The target is a PadR family transcriptional regulator from Bacillales.

Target sequence: MTRTMVLGLLKSAGPMSGYEIQQMMQSAQTDMWAYVKPASIYHALKKLQEEGKVVLEKVEQTGLRTKSIFNITEDGERELNELLVDSLSSSSVVFPAPLYTALTFLENLTEDEIITALEKQKLEITNIYESMKLGYEQKQANIGKVPEKIDLIFQNMYKQCELQLEHINGILEIVREGEYK

Starting minibinder sequence: VEFSPEARDVFFDLIRNPGERGFELMSLNREEFDELMRRFAEAYDRRGDRYTEESFRRLLEEFLREILERRRQ

Predicted complex (target, then binder):
């Protein structure tokens, strides 16, 4: 994922430093899936350079700062295309295995412990869901109609939150009926 | 025309704050990104003594909106 983001941004925005790549990615942080740690960006740049996928195009000096400007190579563009096809071709389904594990061994907890924990998870999911809705509304206010592919991402994330909330409510029904032991 | 290094640095400092424009910035093609940067840098270089971060964030958002609206045509 980090290699794909670095190569993609260098292709789309042109030559950049690691700091500038970080700022581009950080600008999308409220969209929740695009953030990558700075150390991962610099590590990916180093590896990509060693592999001939990016080059150090120049070193700029701004005041007392020095920054290394990287650019994507033709080999880097080929790898970007391969990484993108691979990402589209592979399953991205993720199951909440920790929750399923807890359900398997649910009898080890009291009804009150179960309800308290699940209500906490509901609140956490609801906060994420509402934060995403607010962020989307702010996008519309500032830039107008959200591009279709970005809208599809948000709709999928909303449905994932809705699905998880629905699942938790179903568990709570079983527990409140008292038949979980 | 090259942009002053200061304008470019200000641009990247302004976008570091999480916000409404992040995916849209990352979604631009090369020509669109170059236009956005050029328009921002021109406005910054002509600022005189009237720079505020808030006014330039709104200006950046206005330029971005215009670029994205043309794409939808």
């Amino acid at each position: 994922m980090t290699r794909t983001m670095v190569l993609g941004l260098l292709k789309s925005a042109g030559p950049m430093s690691g700091y500038e790549i970080q700022q581009m990615m950080q600008s999308a942080q409220t969209d929740m899936w695009a953030y990558v740690k700075p150390a991962s960006i610099y590590h990916a740049l180093k590896k990509l350079q060693e592999e001939g996928k990016v080059v150090l195009e120049k070193v700029e000096q701004t005041g007392l700062r020095t920054k290394s400007i990287f650019n994507i190579t033709e080999d880097g563009e080929r790898e970007l295309n391969e990484l993108l096809v691979d990402s589209l071709s592979s399953s991205s389904v993720v199951f909440p295995a920790p929750l399923y594990t807890a359900l398997t061994f649910l009898e080890n907890l009291t009804e009150d412990e179960i309800i308290t924990a699940l209500e906490k998870q509901k609140l956490e999911i609801t906060n994420i869901y509402e934060s995403m809705k607010l962020g989307y509304e702010q996008k519309q206010a500032n830039i107008g109609k959200v591009p279709e592919k970005i809208d599809l991402i948000f709709q999928n994330m909303y449905k994932q939150c809705e699905l998880q909330l629905e699942h938790i409510n179903g568990i709570l029904e079983i527990v409140r009926e008292g038949e979980y032991k | 025309v090259e942009f002053s290094p200061e304008a470019r640095d200000v641009f990247f400092d302004l976008i570091r704050n999480p916000g409404e424009r992040g995916f849209e910035l990352m979604s631009l093609n090369r020509e669109e990104f170059d236009e956005l940067m050029r328009r921002f840098a021109e406005a910054y270089d002509r600022r005189g003594d009237r720079y505020t971060e808030e006014s330039f964030r709104r200006l950046l958002e206005e330029f971005l909106r215009e670029i994205l609206e043309r794409r939808r045509q």

All structures and outcomes here come from comparing computer predictions of the interface, not from measurement.

## Mutant 1

What happens when the starting binder, the first template, takes Pro18Asn in its first loop and Arg72Leu in helix 4?

Result: The mutant is predicted to bind worse. In the template, Pro18 grazes target Gln26 and Ser27, and Arg72 rests on target Lys145. The mutant cannot be placed reliably, so its contacts are unknown, and either edit could be responsible.

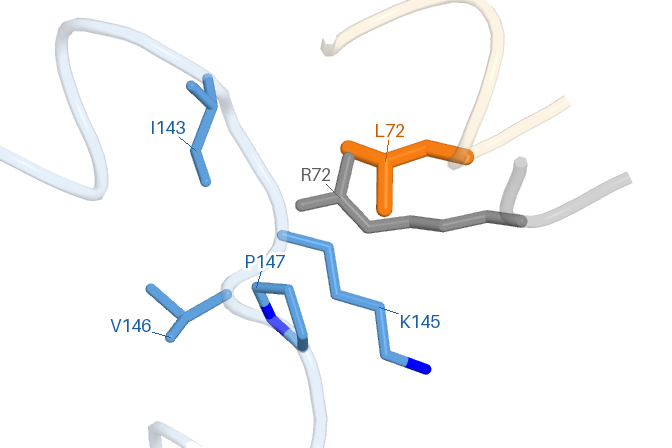
Arg72Leu near target Ile143, Lys145 and Pro147, with the old side chain gray, the new one orange and target residues blue. Dashes in these pictures mark polar contacts in a single prediction; a bond that most other predictions lack is treated as absent in the text.

## Mutant 2

How does Gly19Pro, in the same binder loop, fare?

Result: It makes a far poorer predicted binder. Gly19 only brushes target Thr30, yet with proline no dependable binding arrangement emerges. Proline restricts the backbone and may forbid a loop shape that glycine allows.

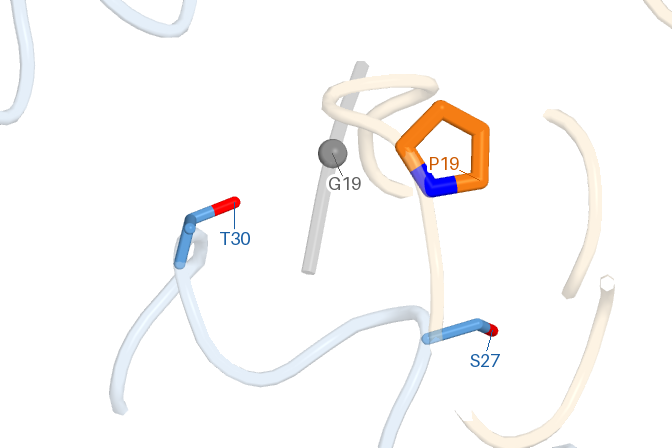
Gly19Pro, overlaid on the template's pose, near target Ser27 and Thr30.

## Mutant 3

What does Arg16Leu do at the end of the binder's helix 1?

Result: This design is predicted to bind much worse. Arg16 lies against target Gln23, whereas the mutant's placement is uncertain. A branched, nonpolar side chain may be a poor neighbour for that polar amide.

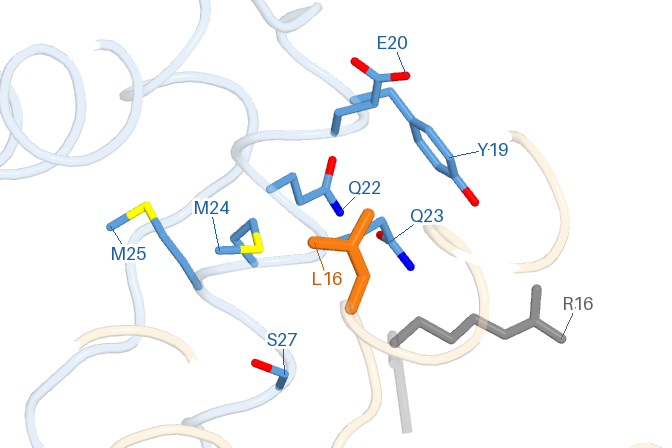
Arg16Leu, overlaid on the template's pose, near target Tyr19, Gln23 and Ser27.

## Mutant 4

What follows from pairing Phe12Ser with Ile15Leu in helix 1?

Result: The pair gives a much poorer predicted binder. Binder Phe12 covers target Met16, Glu20, Gln23 and Met24, while Ile15 meets target Gln23, Met24 and Ser27. The mutant has no trustworthy pose. Serine probably cannot replace the ring's broad surface, though the altered branching at position 15 may also matter.

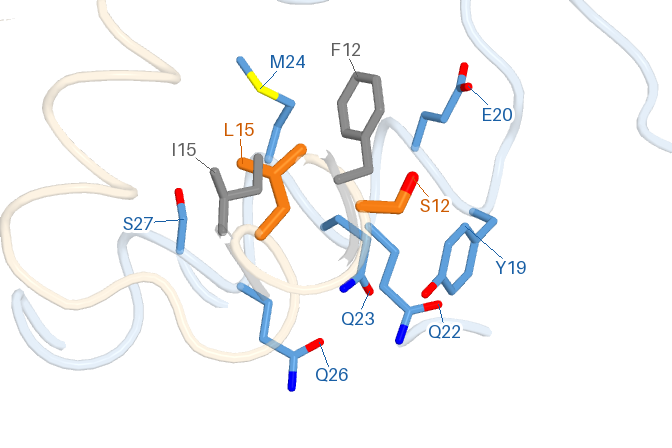
Phe12Ser and Ile15Leu, overlaid on the template's pose, near target Glu20, Gln23, Met24 and Ser27.

## Mutant 5

How does the binder respond to Ile15Thr in helix 1 with Leu25Asn in helix 2?

Result: It is predicted to bind far worse. Both original side chains touch target Met24, and the mutant finds no clear seat. Two polar replacements plausibly weaken the hydrophobic cover around that methionine, but their effects cannot be separated.

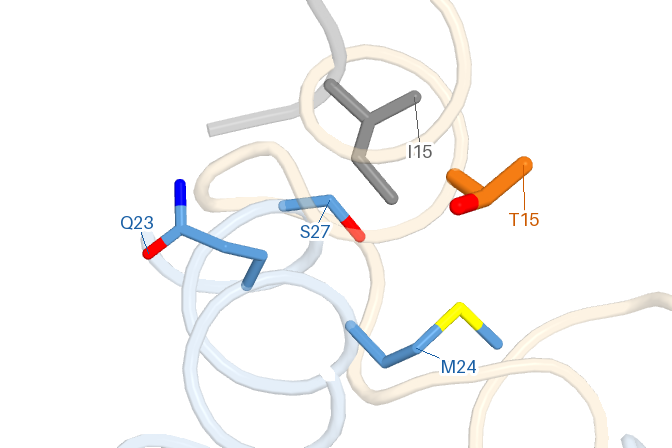
Ile15Thr, overlaid on the template's pose, near target Gln23, Met24 and Ser27.

## Mutant 6

What is the effect of Asp13Glu in helix 1 plus Phe23Trp in helix 2?

Result: A far poorer predicted binder emerges. In the template, Asp13 hydrogen-bonds to target Tyr19 and Phe23 just reaches target Lys139. Both edits enlarge a side chain, so crowding is possible, but the modelled complex is too uncertain to show it.

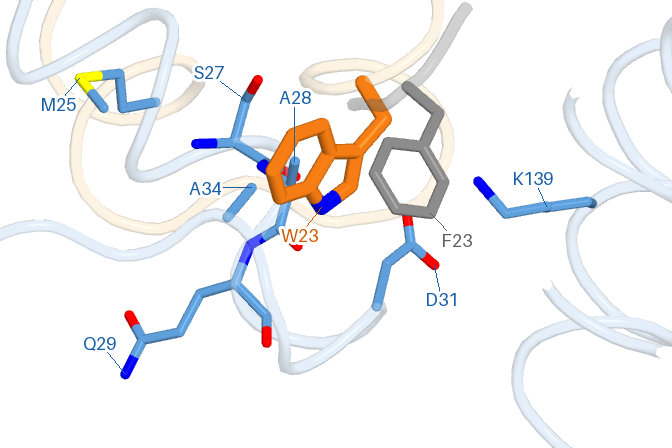
Phe23Trp, overlaid on the template's pose, near target Ala28, Asp31 and Lys139.

## Mutant 7

Does removing a charge from the binder's first loop with Glu20Gln matter?

Result: The mutant is predicted to bind about as well as the template. Binder Glu20 skims target Gln138. Gln20 hydrogen-bonds to target Gln29, leans on Gly135 and Lys139, and bonds to the latter through its own backbone. Binder Ile15 and Gly22 gain backbone hydrogen bonds to target Ser27, while binder Leu64 leaves target Ile143. The added contacts bring no clear gain, and the edit is not kept.

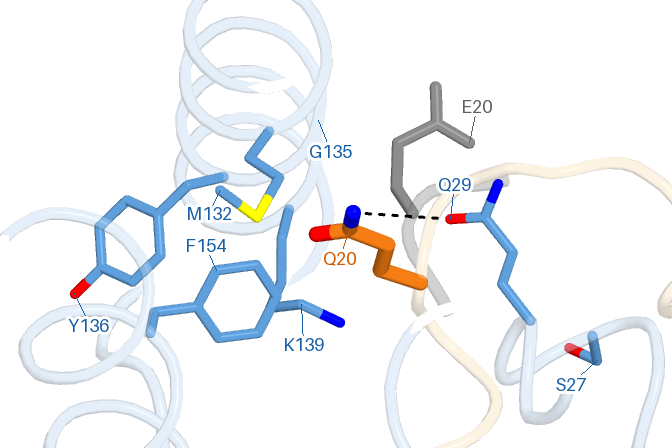
Glu20Gln near target Gln29, Gly135 and Lys139.

## Mutant 8

What comes of Ser27Gly in the binder's helix 2 with Leu68Val in helix 4?

Result: Together they yield a much poorer predicted binder. Binder Ser27 has only glancing contact with target Lys149, and Leu68 sits against target Pro147. No reliable complex is found for the mutant. Glycine may loosen the helix, or the shorter valine may fall short of the proline.

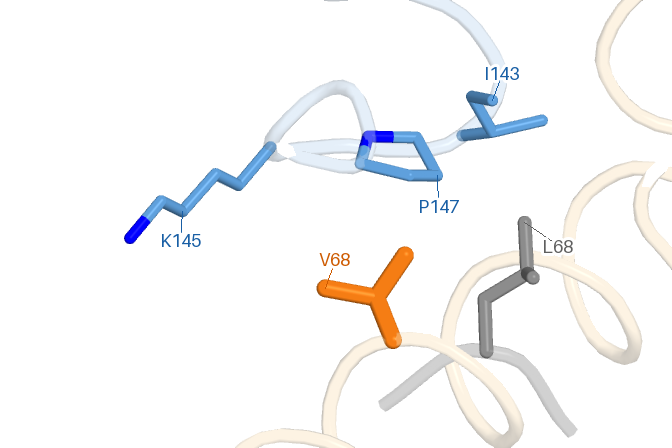
Leu68Val, overlaid on the template's pose, near target Ile143, Lys145 and Pro147.

## Mutant 9

How do Asn17Gln in the first loop and Phe23Met in helix 2 affect the design?

Result: It is predicted to bind better and becomes the template. Binder Asn17 has no steady partner, and Gln17 merely brushes target Ser27. Where Phe23 grazes target Lys139, Met23 nestles against target Trp33, Ile150, Ile153 and Phe154. Binder Ile15 also gains a backbone hydrogen bond to target Ser27, and binder Met26 meets target Thr30. Flexible methionine may enter a hydrophobic patch that rigid rings fit poorly, although neither edit is tested alone.

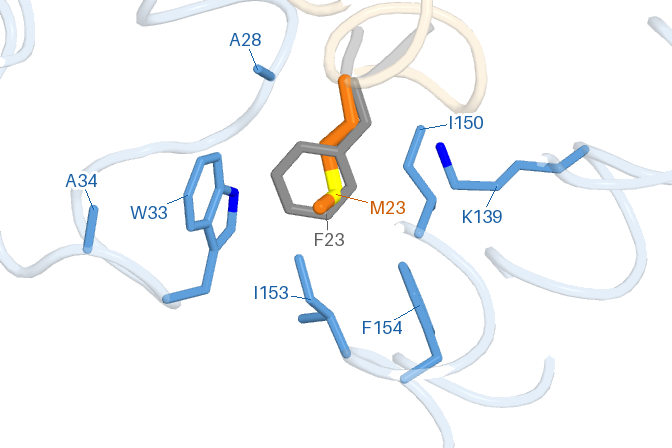
Phe23Met near target Trp33, Ile150, Ile153 and Phe154.

## Mutant 10

What do Arg16Gln in helix 1 and Leu68Ile in helix 4 do to this template?

Result: The mutant is predicted to bind far worse. Gln16 still touches target Gln23, and Ile68 still touches target Pro147. Binder Glu24 loses its packing against target Ile143, but the contacts hardly explain so large a drop.

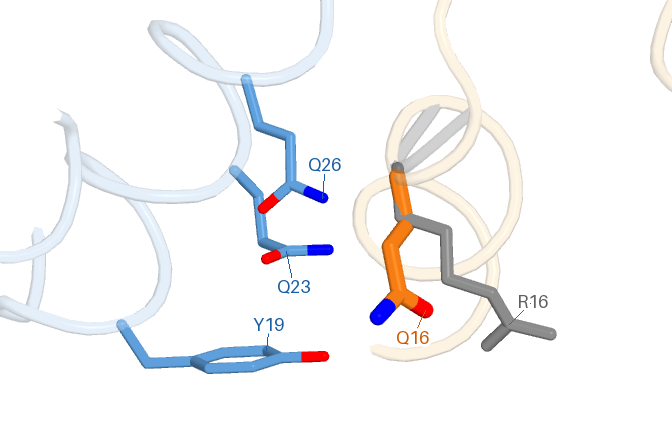
Arg16Gln near target Tyr19, Gln23 and Gln26.

## Mutant 11

How does Asp13Glu in helix 1 fare alone?

Result: Predicted binding is essentially unchanged, and the template keeps Asp13. Either acid hydrogen-bonds to target Tyr19, so the extra length seems tolerable. This points toward Phe23Trp as the trouble in mutant 6, though the templates differ.

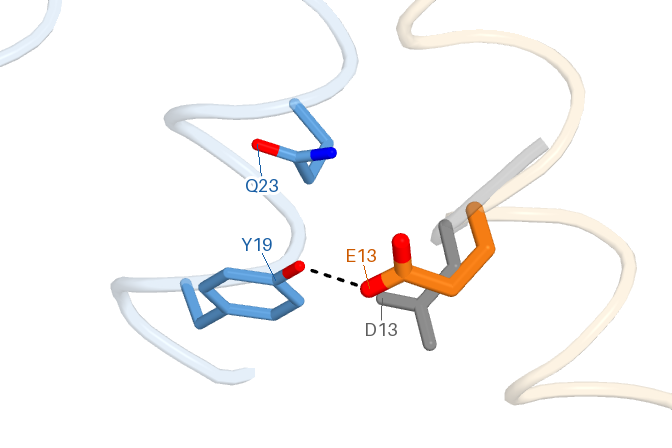
Asp13Glu near target Tyr19 and Gln23.

## Mutant 12

What if Phe12Tyr adds a hydroxyl to this helix 1 ring?

Result: The design is a poorer predicted binder. Tyr12 retains the packing against target Met16, Glu20, Gln23 and Met24, and the backbone hydrogen bond to Gln23, so the contacts offer no explanation. Partly burying a hydroxyl without a bonding partner may be the cost.

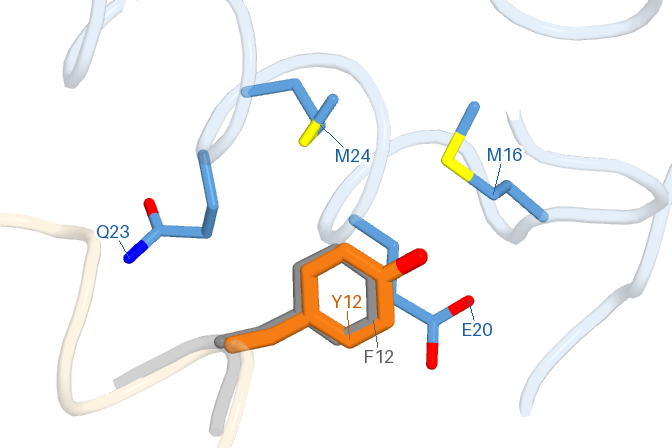
Phe12Tyr near target Met16, Glu20, Gln23 and Met24.

## Mutant 13

Where does Arg30Asn, in helix 3, leave the binder?

Result: It is predicted to bind much worse. Arg30 stretches across target Ser12, Ala13 and Gly14, with a backbone-to-backbone hydrogen bond to Ser12. Asn30 keeps that bond and adds another to the same backbone, but loses the packing. The long side chain's surface appears to be worth more than the extra bond.

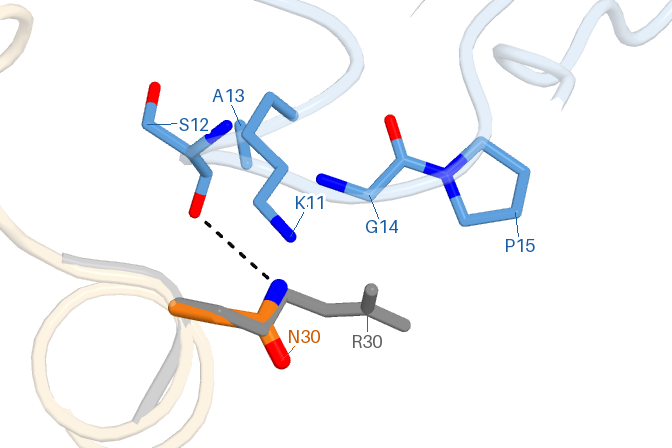
Arg30Asn near target Ser12, Ala13 and Gly14.

## Mutant 14

What is expected from Leu25Arg in helix 2?

Result: This is a far poorer predicted binder. In the current template, Leu25 only lightly contacts target Met24 and Ser27, yet the arginine mutant cannot be positioned with confidence. A long, charged side chain may disturb this spot or the binder's own fold, consistent with mutant 5, which carries a polar residue here.

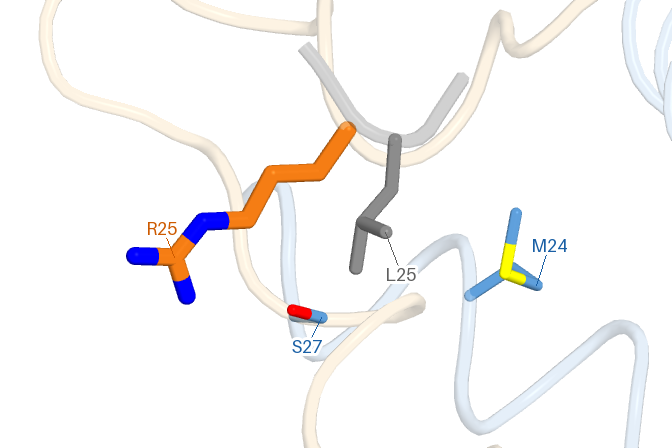
Leu25Arg, overlaid on the template's pose, near target Met24 and Ser27.

## Mutant 15

What happens when Arg16Gly removes the side chain at the end of helix 1?

Result: The mutant is predicted to bind better and takes over as the template. Arginine's packing against target Gln23 gives way to a hydrogen bond from the Gly16 backbone to target Gln26. Binder Arg21 gains a backbone hydrogen bond to target Asp31, and binder Glu20 settles against target Gly135, while nearing the like charge of Asp31. Binder Ile15, Met23 and Met26 lose packing against target Ser27, Trp33 and Thr30, respectively. Glycine may permit a closer backbone approach than arginine, leucine or glutamine.

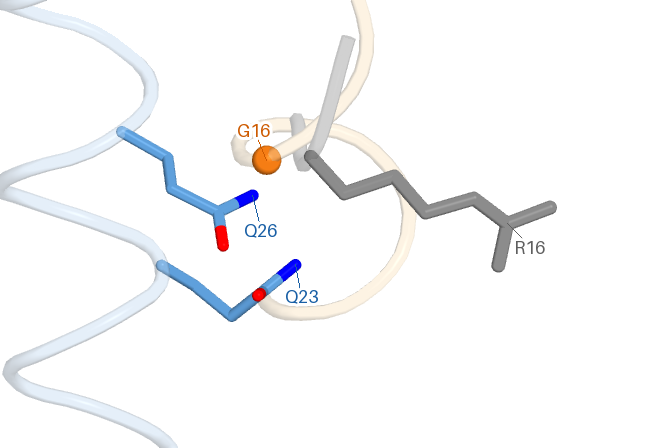
Arg16Gly near target Gln23 and Gln26.

## Mutant 16

How do Glu61Ile and Arg72Lys, both in helix 4, compare with the template?

Result: They make a poorer predicted binder. Glu61 touches target Asn142 and Ile143, but Ile61 touches only Asn142. Arg72 lies against target Lys145 and hydrogen-bonds to its backbone, whereas Lys72 holds no steady contact. Backbone hydrogen bonds from binder Ile15 and Arg21 to target Ser27 and Asp31 also vanish, although Ile15 regains its Ser27 packing and binder Glu20 moves away from Asp31. The lost bonds may explain the decline, with neither edit singled out.

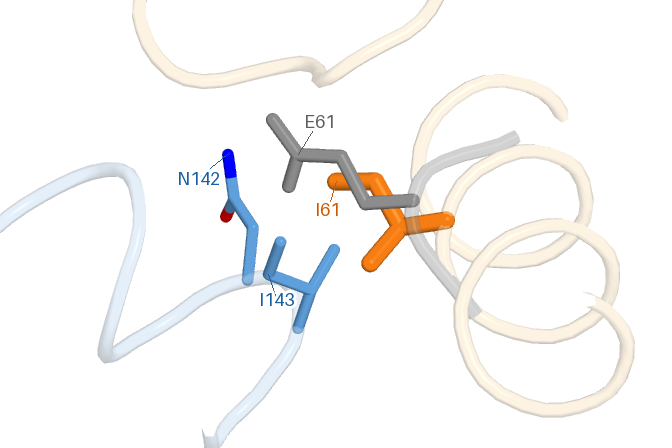
Glu61Ile near target Asn142 and Ile143.

## Mutant 17

What does exchanging the binder's acids, with Asp9Glu in helix 1 and Glu20Asp in the first loop, do?

Result: The mutant is a comparable predicted binder, and the template stays. Glu9 loses Asp9's salt bridge to target Lys67 but escapes the like charge of target Glu20, changes that may cancel. Asp20 still touches target Gly135 and Gln138, trading packing against Lys139 for a backbone hydrogen bond. Binder Arg21 loses its bond to target Asp31, Met23 its packing there, and binder Arg65 its bond to target Ala141, without evident net cost.

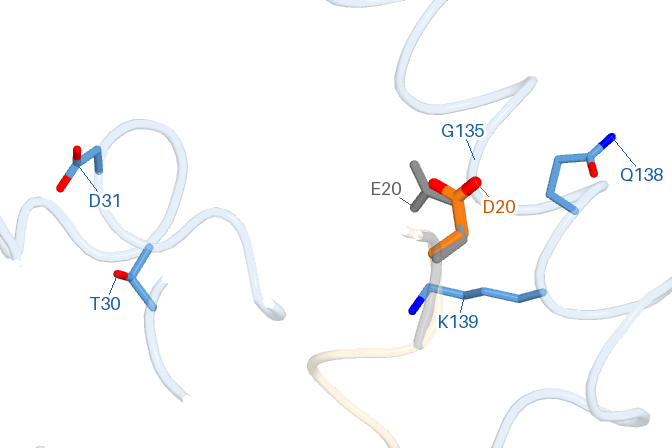
Glu20Asp near target Asp31, Gly135, Gln138 and Lys139.

## What the predictions favor

The best design is mutant 15, which carries Arg16Gly, Asn17Gln and Phe23Met and is predicted to bind far better than the start, with a confidently modelled interface.

Final sequence: VEFSPEARDVFFDLIGQPGERGMELMSLNREEFDELMRRFAEAYDRRGDRYTEESFRRLLEEFLREILERRRQ

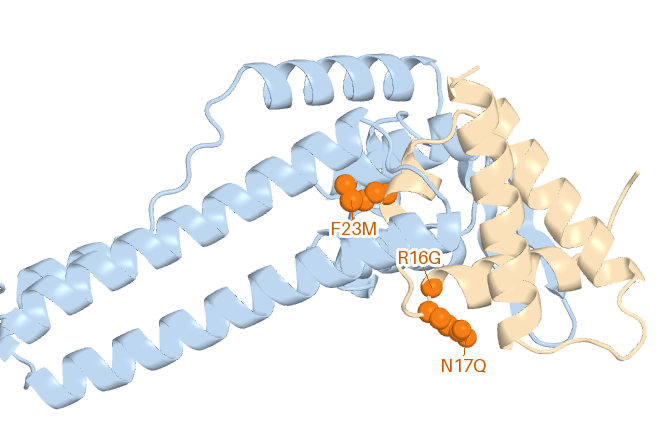
The final complex, with the target pale blue, the binder pale orange and side chains that differ from the start as orange spheres.

The predictions favor nonpolar binder residues around target Met24: phenylalanine at 12, leucine at 25 and probably isoleucine at 15. They favor glycine at binder position 16, a long arginine at 30 across target Ser12 to Gly14, and, on evidence from a paired edit, methionine at 23 against target Ile150, Ile153 and Phe154. Binder Glu24 forms a salt bridge with target Lys139, while binder Glu61, Leu64, Arg65 and Arg72 hold the target stretch from Ala141 to Lys145, though none of these is tested alone.

Binder positions 9, 13 and 20 appear to tolerate conservative edits. The predictions disfavor tyrosine at 12, leucine at 16, proline at 19, arginine at 25, asparagine at 30 and probably tryptophan at 23.